# Reading a nanobody's interface with thioredoxin

Our starting design is a nanobody that rests all three CDR loops on a largely helical patch of its target, thioredoxin.

Target sequence: MIIHVSKENFEDEILYSEIPVIVDFWAKWCKPCLAFAPIFEKLSKEYEGKVKFMKCDVEKNKTIADLFDVKSIPTVLIFCDGKIVKRITGNYNLQEMKEILDKIGEKC

Starting nanobody: QVQLVESGGGLVQPRGSLRLSCAASGFSFIPLITSWYRQAPGKEREMVSTIYYLSGKTNYSDSVKGRFTISRDNAKNTVYLHMNSLKPEDTAVYYCNANPRGEGPWGQGTQVTVSS

Co-folded model of the target and the binder:
């Protein structure tokens, strides 16, 4: 299941997660973000229970995007224990993302 | 690494008031959570109050609920603990911390002493 970021849920979901959290920063006008969405959806199902999946609409959550210095989209941030462990900008395919997530699981 | 510095402690009479400050150094980091803890001699450190940066949600231990108020000044990157109706049992070293699990590292803290 993909959690949609709000300022009411973001802190609890990041700070208290016992598994890695991956956040997809996107906007509806961002064509590369939209192309990534099906990949993110597939990953969310494959890694259910192993990684927590969130999407952050940067138009609705400018403060959160600014807080984490998200200057361009698509940007993906991966958190372990409330800390950023990976920042990904640009287009990544399904296999590239799987390799990243598998390696992150070892570190958390 | 965020460094948090506690200040504002002192000697105060019962039913008095005091304001503690928790200032974050290094303006490139903003803690998502800030909590006040206290530790009296011979006792375990206990949570007093918590504030969340984005939501603004606050929590209080039962022992201070209604007497203490936590707040945040984002322009100064400082969290305050406003303590009212102070009692001798509030005497402790007060620490602030940005760790959501209530673990170290801890600063030097600030001593609050409420005379009996």
């Amino acid at each position: 299941m993909i959690i949609h970021v709000s300022k009411e849920n973001f802190e609890d979901e990041i700070l208290y997660s016992e598994i890695p959290v991956i956040v997809d920063f996107w906007a509806k006008w961002c064509k590369p973000c939209l192309a990534f969405a099906p990949i993110f959806e597939k990953l969310s199902k494959e890694y259910e229970g192993k990684v927590k999946f969130m999407k952050c609409d940067v138009e609705k959550n400018k403060t959160i995007a600014d807080l984490f210095d998200v200057k361009s989209i698509p940007t993906v941030l991966i958190f372990c224990d409330g800390k950023i462990v990976k920042r990904i900008t640009g287009n990544y395919n399904l296999q590239e993302m799987k390799e990243i997530l598998d390696k992150i699981g070892e570190k958390c | 690494q965020v460094q948090l510095v506690e200040s504002g402690g002192g000697l105060v009479q019962p039913r008095g008031s005091l304001r503690l400050s928790c200032a974050a150094s290094g303006f490139s980091f903003i803690p998502l959570i800030t909590s006040w803890y206290r530790q009296a001699p011979g006792k375990e450190r206990e949570m007093v109050s918590t504030i969340y940066y984005l939501s603004g949600k606050t929590n209080y231990s039962d022992s201070v609920k209604g007497r203490f108020t936590i707040s945040r000044d984002n322009a100064k990157n400082t969290v305050y603990l406003h303590m009212n109706s102070l009692k001798p049992e509030d005497t402790a070293v007060y620490y602030c911390n940005a760790n959501p699990r209530g673990e170290g590292p801890w600063g030097q803290g600030t001593q609050v002493t409420v005379s009996s």

Numbering runs sequentially along each chain, not by an antibody scheme. The binder's CDR1 lies against target E11, L15 and L67. CDR2 surrounds target E11 with hydrogen bonds and forms a salt bridge to D12, while CDR3 covers target L15 and Y16 and pairs with D81.

Every structure and outcome here comes from computation, not from experiment. Each mutant is built on, and compared with, the best design so far: the incumbent.

## CDR2 and CDR1 along the helices

Q: Binder L54 nestles against target F10, E11, I64 and L67. Should we prioritize L54->I?

A: Yes, predicted binding rises, and this mutant becomes the incumbent. I54 keeps those neighbours and the backbone hydrogen bond to target E11, and adds target K7, although binder L32 loses touch with E11. Branching nearer the backbone probably suits this mostly hydrophobic site.

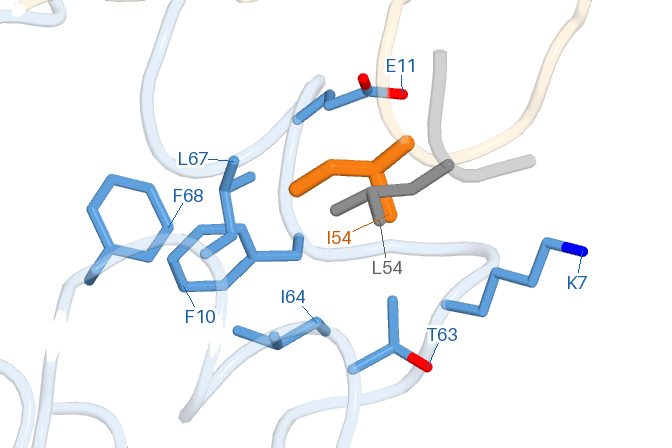
L54->I near target K7, F10, E11, I64 and L67, with the old side chain gray, the new one orange and target residues blue. Throughout, dashed lines are the polar contacts of just the one model drawn; the discussion ignores those that don't recur across predictions.

Q: Binder S55 hydrogen-bonds to target E11 through both backbone and side chain. Is S55->T an upgrade?

A: No, it is a predicted downgrade. T55 keeps both bonds, but the salt bridge from binder K57 to target D12 disappears. The extra methyl may nudge the loop out of position.

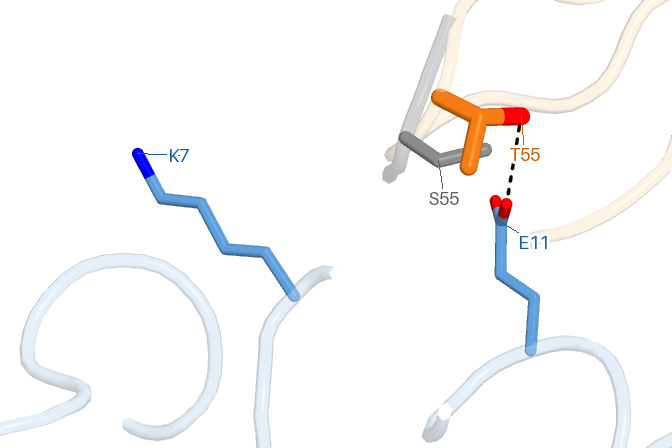
S55->T beside target K7 and E11.

Q: Binder I30 touches target L67, and binder K57 pairs with target D12. What is the computed verdict on I30->P with K57->R: tighter, looser or the same?

A: Much tighter in the model, and both are carried forward. Each new residue keeps its predecessor's partner, while binder F29 now reaches target F68 and I84. Proline may shape CDR1 favourably, and arginine may pair better with the acid, but we cannot divide the credit.

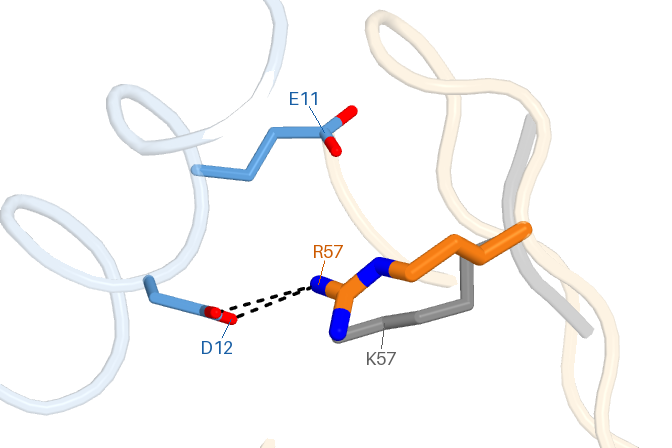
K57->R beside target E11 and D12.

## CDR3 and the neighbouring loops

Q: Binder T34 has no lasting target contact, while binder R101 now forms salt bridges with target E18 and D81. How do T34->M and R101->N alter recognition?

A: Predicted recognition worsens sharply. Neither new residue holds on to the target. Binder L32 regains target E11 and binder Y52 gains a hydrogen bond to target D12, apparently too little to replace the salt bridges.

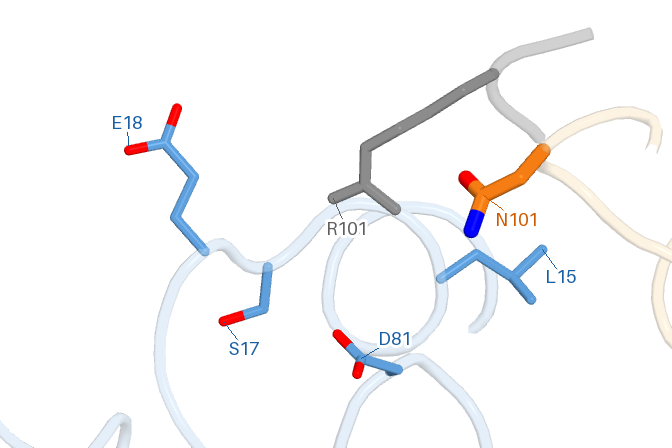
R101->N near target L15, S17, E18 and D81.

Q: Binder Y53 leans on target L67 and bonds through its backbone to target E11. If Y53->L joins T34->M and R101->N, is the mutant expected to bind more tightly or more loosely than the incumbent?

A: Far more loosely, by prediction. The model cannot place this binder reliably, so there are no new contacts to interpret.

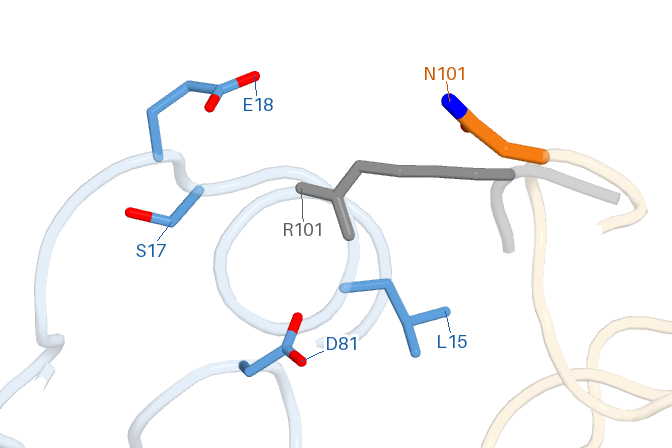
R101->N near target E18 and D81, with the mutant laid onto the incumbent's pose.

Q: Binder F29 lies against target F68 and I84. Should we prioritize F29->M together with Y53->L and R101->N?

A: No, predicted binding falls steeply. M29 retains only target F68, L53 keeps the tyrosine's contacts, and N101 has no stable partner. The lost charge is again a suspect, though three mutations cloud the case.

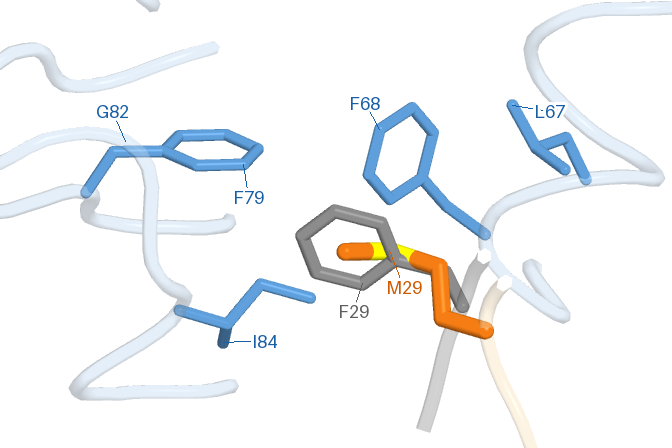
F29->M among target L67, F68, F79 and I84.

Q: Binder P100 sits on target L15 and Y16. Is P100->I an upgrade?

A: No, the model makes it a downgrade. I100 touches the same pair, so the contacts offer no explanation. Perhaps proline's rigidity helps hold CDR3 in shape.

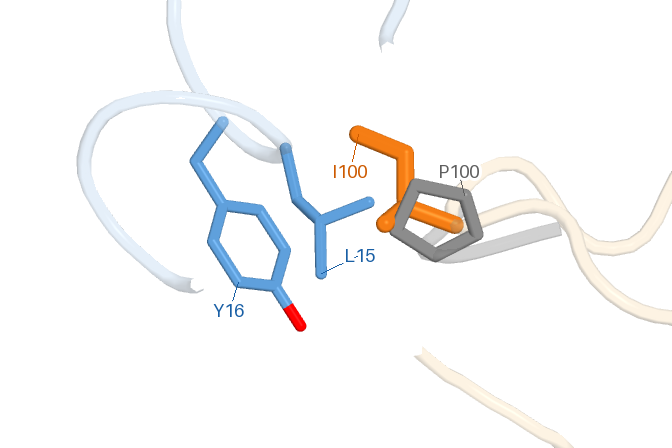
P100->I against target L15 and Y16.

Q: Now take R101->N alone, at the binder position that pairs with target E18 and D81. Is modelled binding tighter, looser or the same?

A: Much looser, says the prediction. Short, neutral N101 makes no lasting contact, which suggests that these acids want a long, positively charged partner. This mutation could by itself account for the large losses in the earlier mutants containing it.

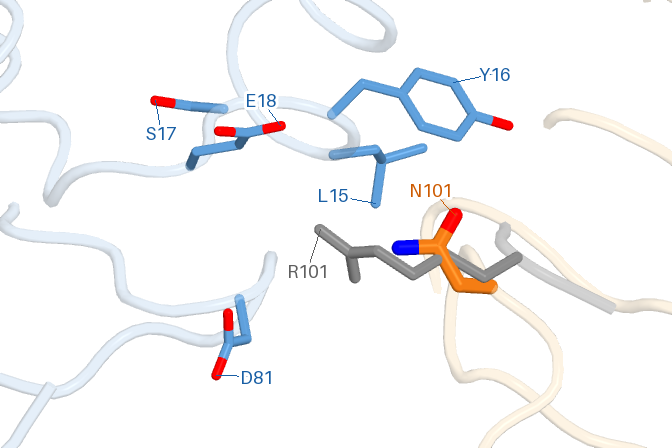
R101->N alongside target Y16, E18 and D81.

Q: Binder G104 has no regular partner on the target. How does G104->E, combined with R101->N, alter recognition?

A: Computed recognition worsens, plainly rather than drastically. N101 only grazes target Y16, and E104 finds no lasting contact. The glutamate may soften the loss of arginine, but the contacts do not show how.

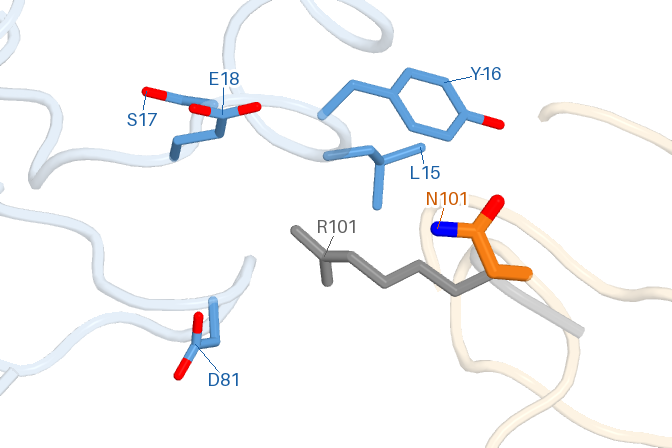
R101->N with target L15, Y16, E18 and D81 around it.

## Across the hydrophobic face and its rim

Q: Binder F29 touches target F68 and I84, binder P31 has no stable contact, and binder Y53 meets target E11 and L67. Do we expect F29->M, P31->I and Y53->L to make the nanobody bind more tightly or more loosely?

A: More tightly, in the prediction, and all three enter the incumbent. M29 lies on target K83 and I84, and binder P30 gains target F68. L53 keeps target L67 but loses the backbone bond to E11, while I31 has no steady partner. CDR1 may settle better, though no single mutation can claim the gain. Notice that two of these mutations previously fared badly in the company of R101->N.

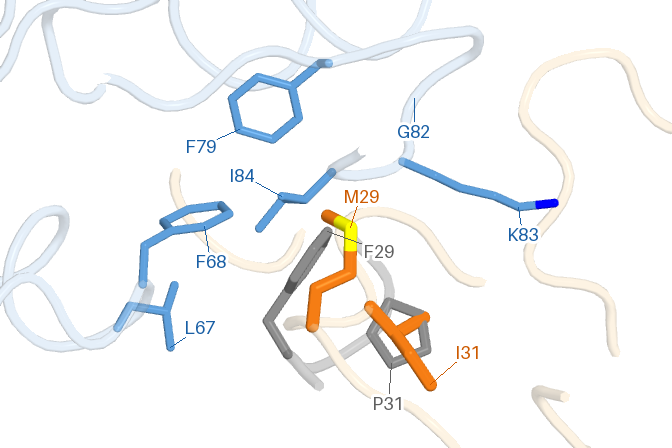
F29->M and P31->I near target F68, K83 and I84.

Q: Binder Y52 touches target E11 and L15 and hydrogen-bonds to Y16. Binder L53 rests on target L67, and binder R101 now pairs with D81 alone. Should we prioritize Y52->G, L53->F and R101->N?

A: No, expected binding drops greatly, and no dependable bound arrangement emerges. Removing the tyrosine plausibly adds to the cost of losing arginine.

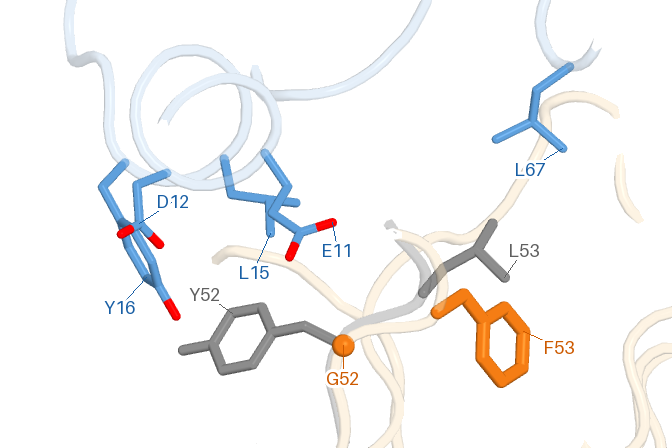
Y52->G and L53->F near target E11, L15, Y16 and L67, with the mutant superimposed on the incumbent's pose.

Q: Binder M29 meets target K83 and I84, binder L53 meets L67, and binder I54 sits among K7, F10, E11, I64 and L67. Is M29->S, with the reversions L53->Y and I54->L, an upgrade?

A: No, it is a computed downgrade. S29 hydrogen-bonds to the backbone of target I84, Y53 recovers its backbone bond to target E11, and binder L32 gains target F68. However, the methionine's packing is gone, and L54 misses target K7 and I64. Here the lost packing seems to outweigh the added hydrogen bonds.

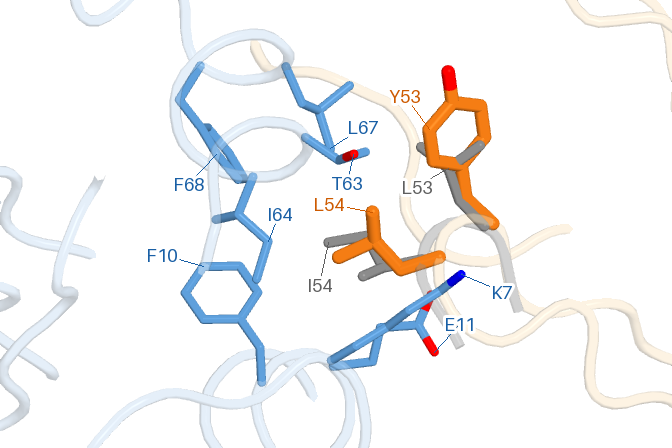
I54->L and L53->Y near target K7, F10, E11, I64 and L67.

Q: Binder I33 touches target L15. What does the model say of I33->W: tighter, looser or the same?

A: Predicted binding is far looser. W33 reaches both target L15 and Y16, while binder L32 trades target I14 for F68. The bulky ring probably disturbs its neighbour's fit.

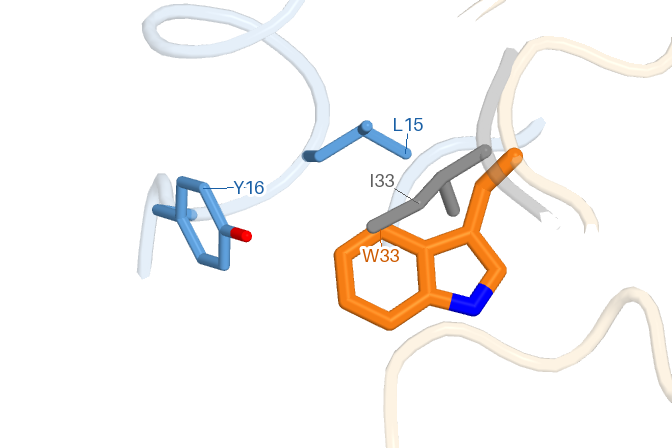
I33->W against target L15 and Y16.

Q: Binder L32 rests on target I14 and L15, and binder Y52 engages target E11, L15 and Y16. How do L32->W and Y52->V alter recognition?

A: Modelled recognition deteriorates badly, and the binder's placement becomes uncertain. Tryptophan may crowd the interface, and valine cannot supply tyrosine's hydroxyl. Either could be responsible.

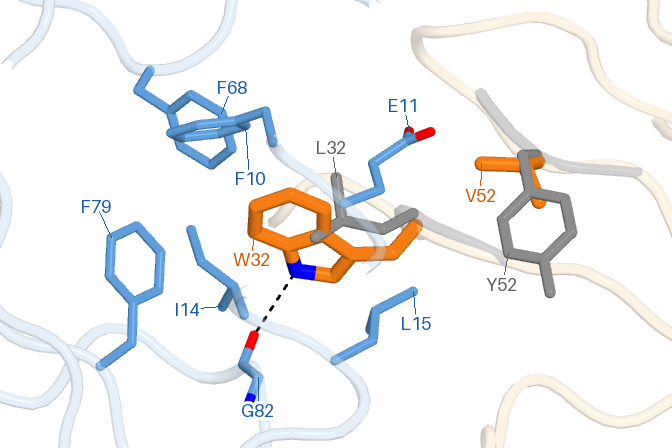
L32->W and Y52->V near target E11, I14, L15 and F68, with the mutant laid onto the incumbent's pose.

Q: Binder L53 touches target L67, binder R57 bridges to E11 and D12, and binder R101 bridges to D81. With L53->M, R57->K and R101->Y, is the nanobody predicted to bind more tightly or more loosely?

A: Much more loosely, according to the model, which finds no trustworthy placement. Losing the charge at binder position 101 fits the earlier pattern, but the other mutations may contribute.

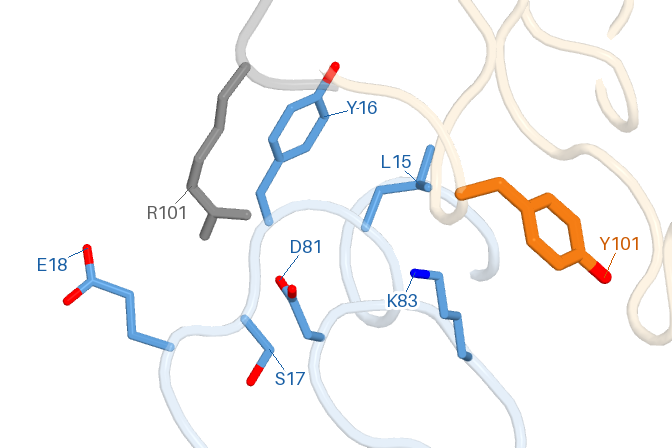
R101->Y near target E18, D81 and K83, with the mutant superimposed on the incumbent's pose.

Q: Binder P30 covers target L67 and F68, binder I33 touches L15, and binder I54 fills the site by F10 and I64. Should we prioritize P30->I, I33->V and I54->Y?

A: No, computed binding falls a long way. All three positions keep their partners, and Y54 adds target T63. Binder R101 gains a hydrogen bond to the backbone of target S17, but binder M29 loses I84 and binder L32 swaps I14 for F68. Tyrosine's bulk or the loss of proline may shift the loops, though no cause is isolated.

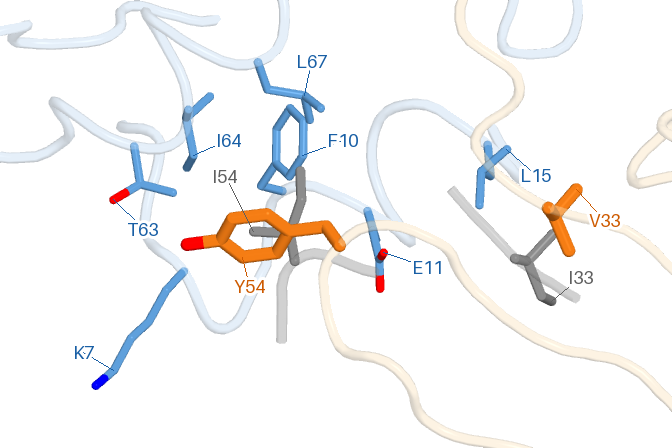
I54->Y and I33->V near target F10, L15, T63, I64 and L67.

## The whole interface

The best design carries F29->M, I30->P, P31->I, Y53->L, L54->I and K57->R. It is predicted to bind far better than the starting nanobody, and its interface is modelled with confidence.

Final sequence: QVQLVESGGGLVQPRGSLRLSCAASGFSMPILITSWYRQAPGKEREMVSTIYLISGRTNYSDSVKGRFTISRDNAKNTVYLHMNSLKPEDTAVYYCNANPRGEGPWGQGTQVTVSS

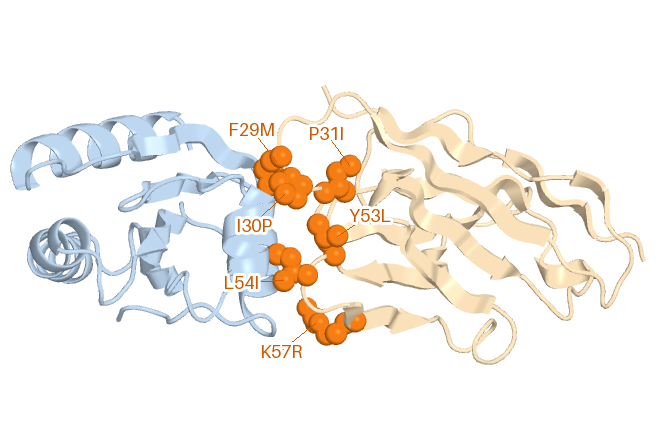
The final complex, with thioredoxin pale blue, the nanobody pale orange and side chains that differ from the start as orange spheres.

So what does this target want? The predictions favor snug hydrophobic packing flanked by positive charges. On the binder, that means arginine at 101 facing target D81, and a basic residue at 57, arginine in the best design, facing target E11 and D12. In CDR2 they favor isoleucine at 54 and a small serine at 55 bonding to target E11. Binder Y52 is worth keeping against target L15 and Y16, although it is never mutated alone.

Target I14 and L15 appear to suit the moderate size of binder L32 and I33, with P100 also resting on L15. Binder M29, P30 and L53 cover the surface from target L67 and F68 to I84, with support only from combined mutations.

The predictions argue against neutralizing binder position 101, putting tryptophan at 33, or assuming that serine to threonine at 55 is harmless. They also warn against chasing extra contacts at the expense of packing that already fits.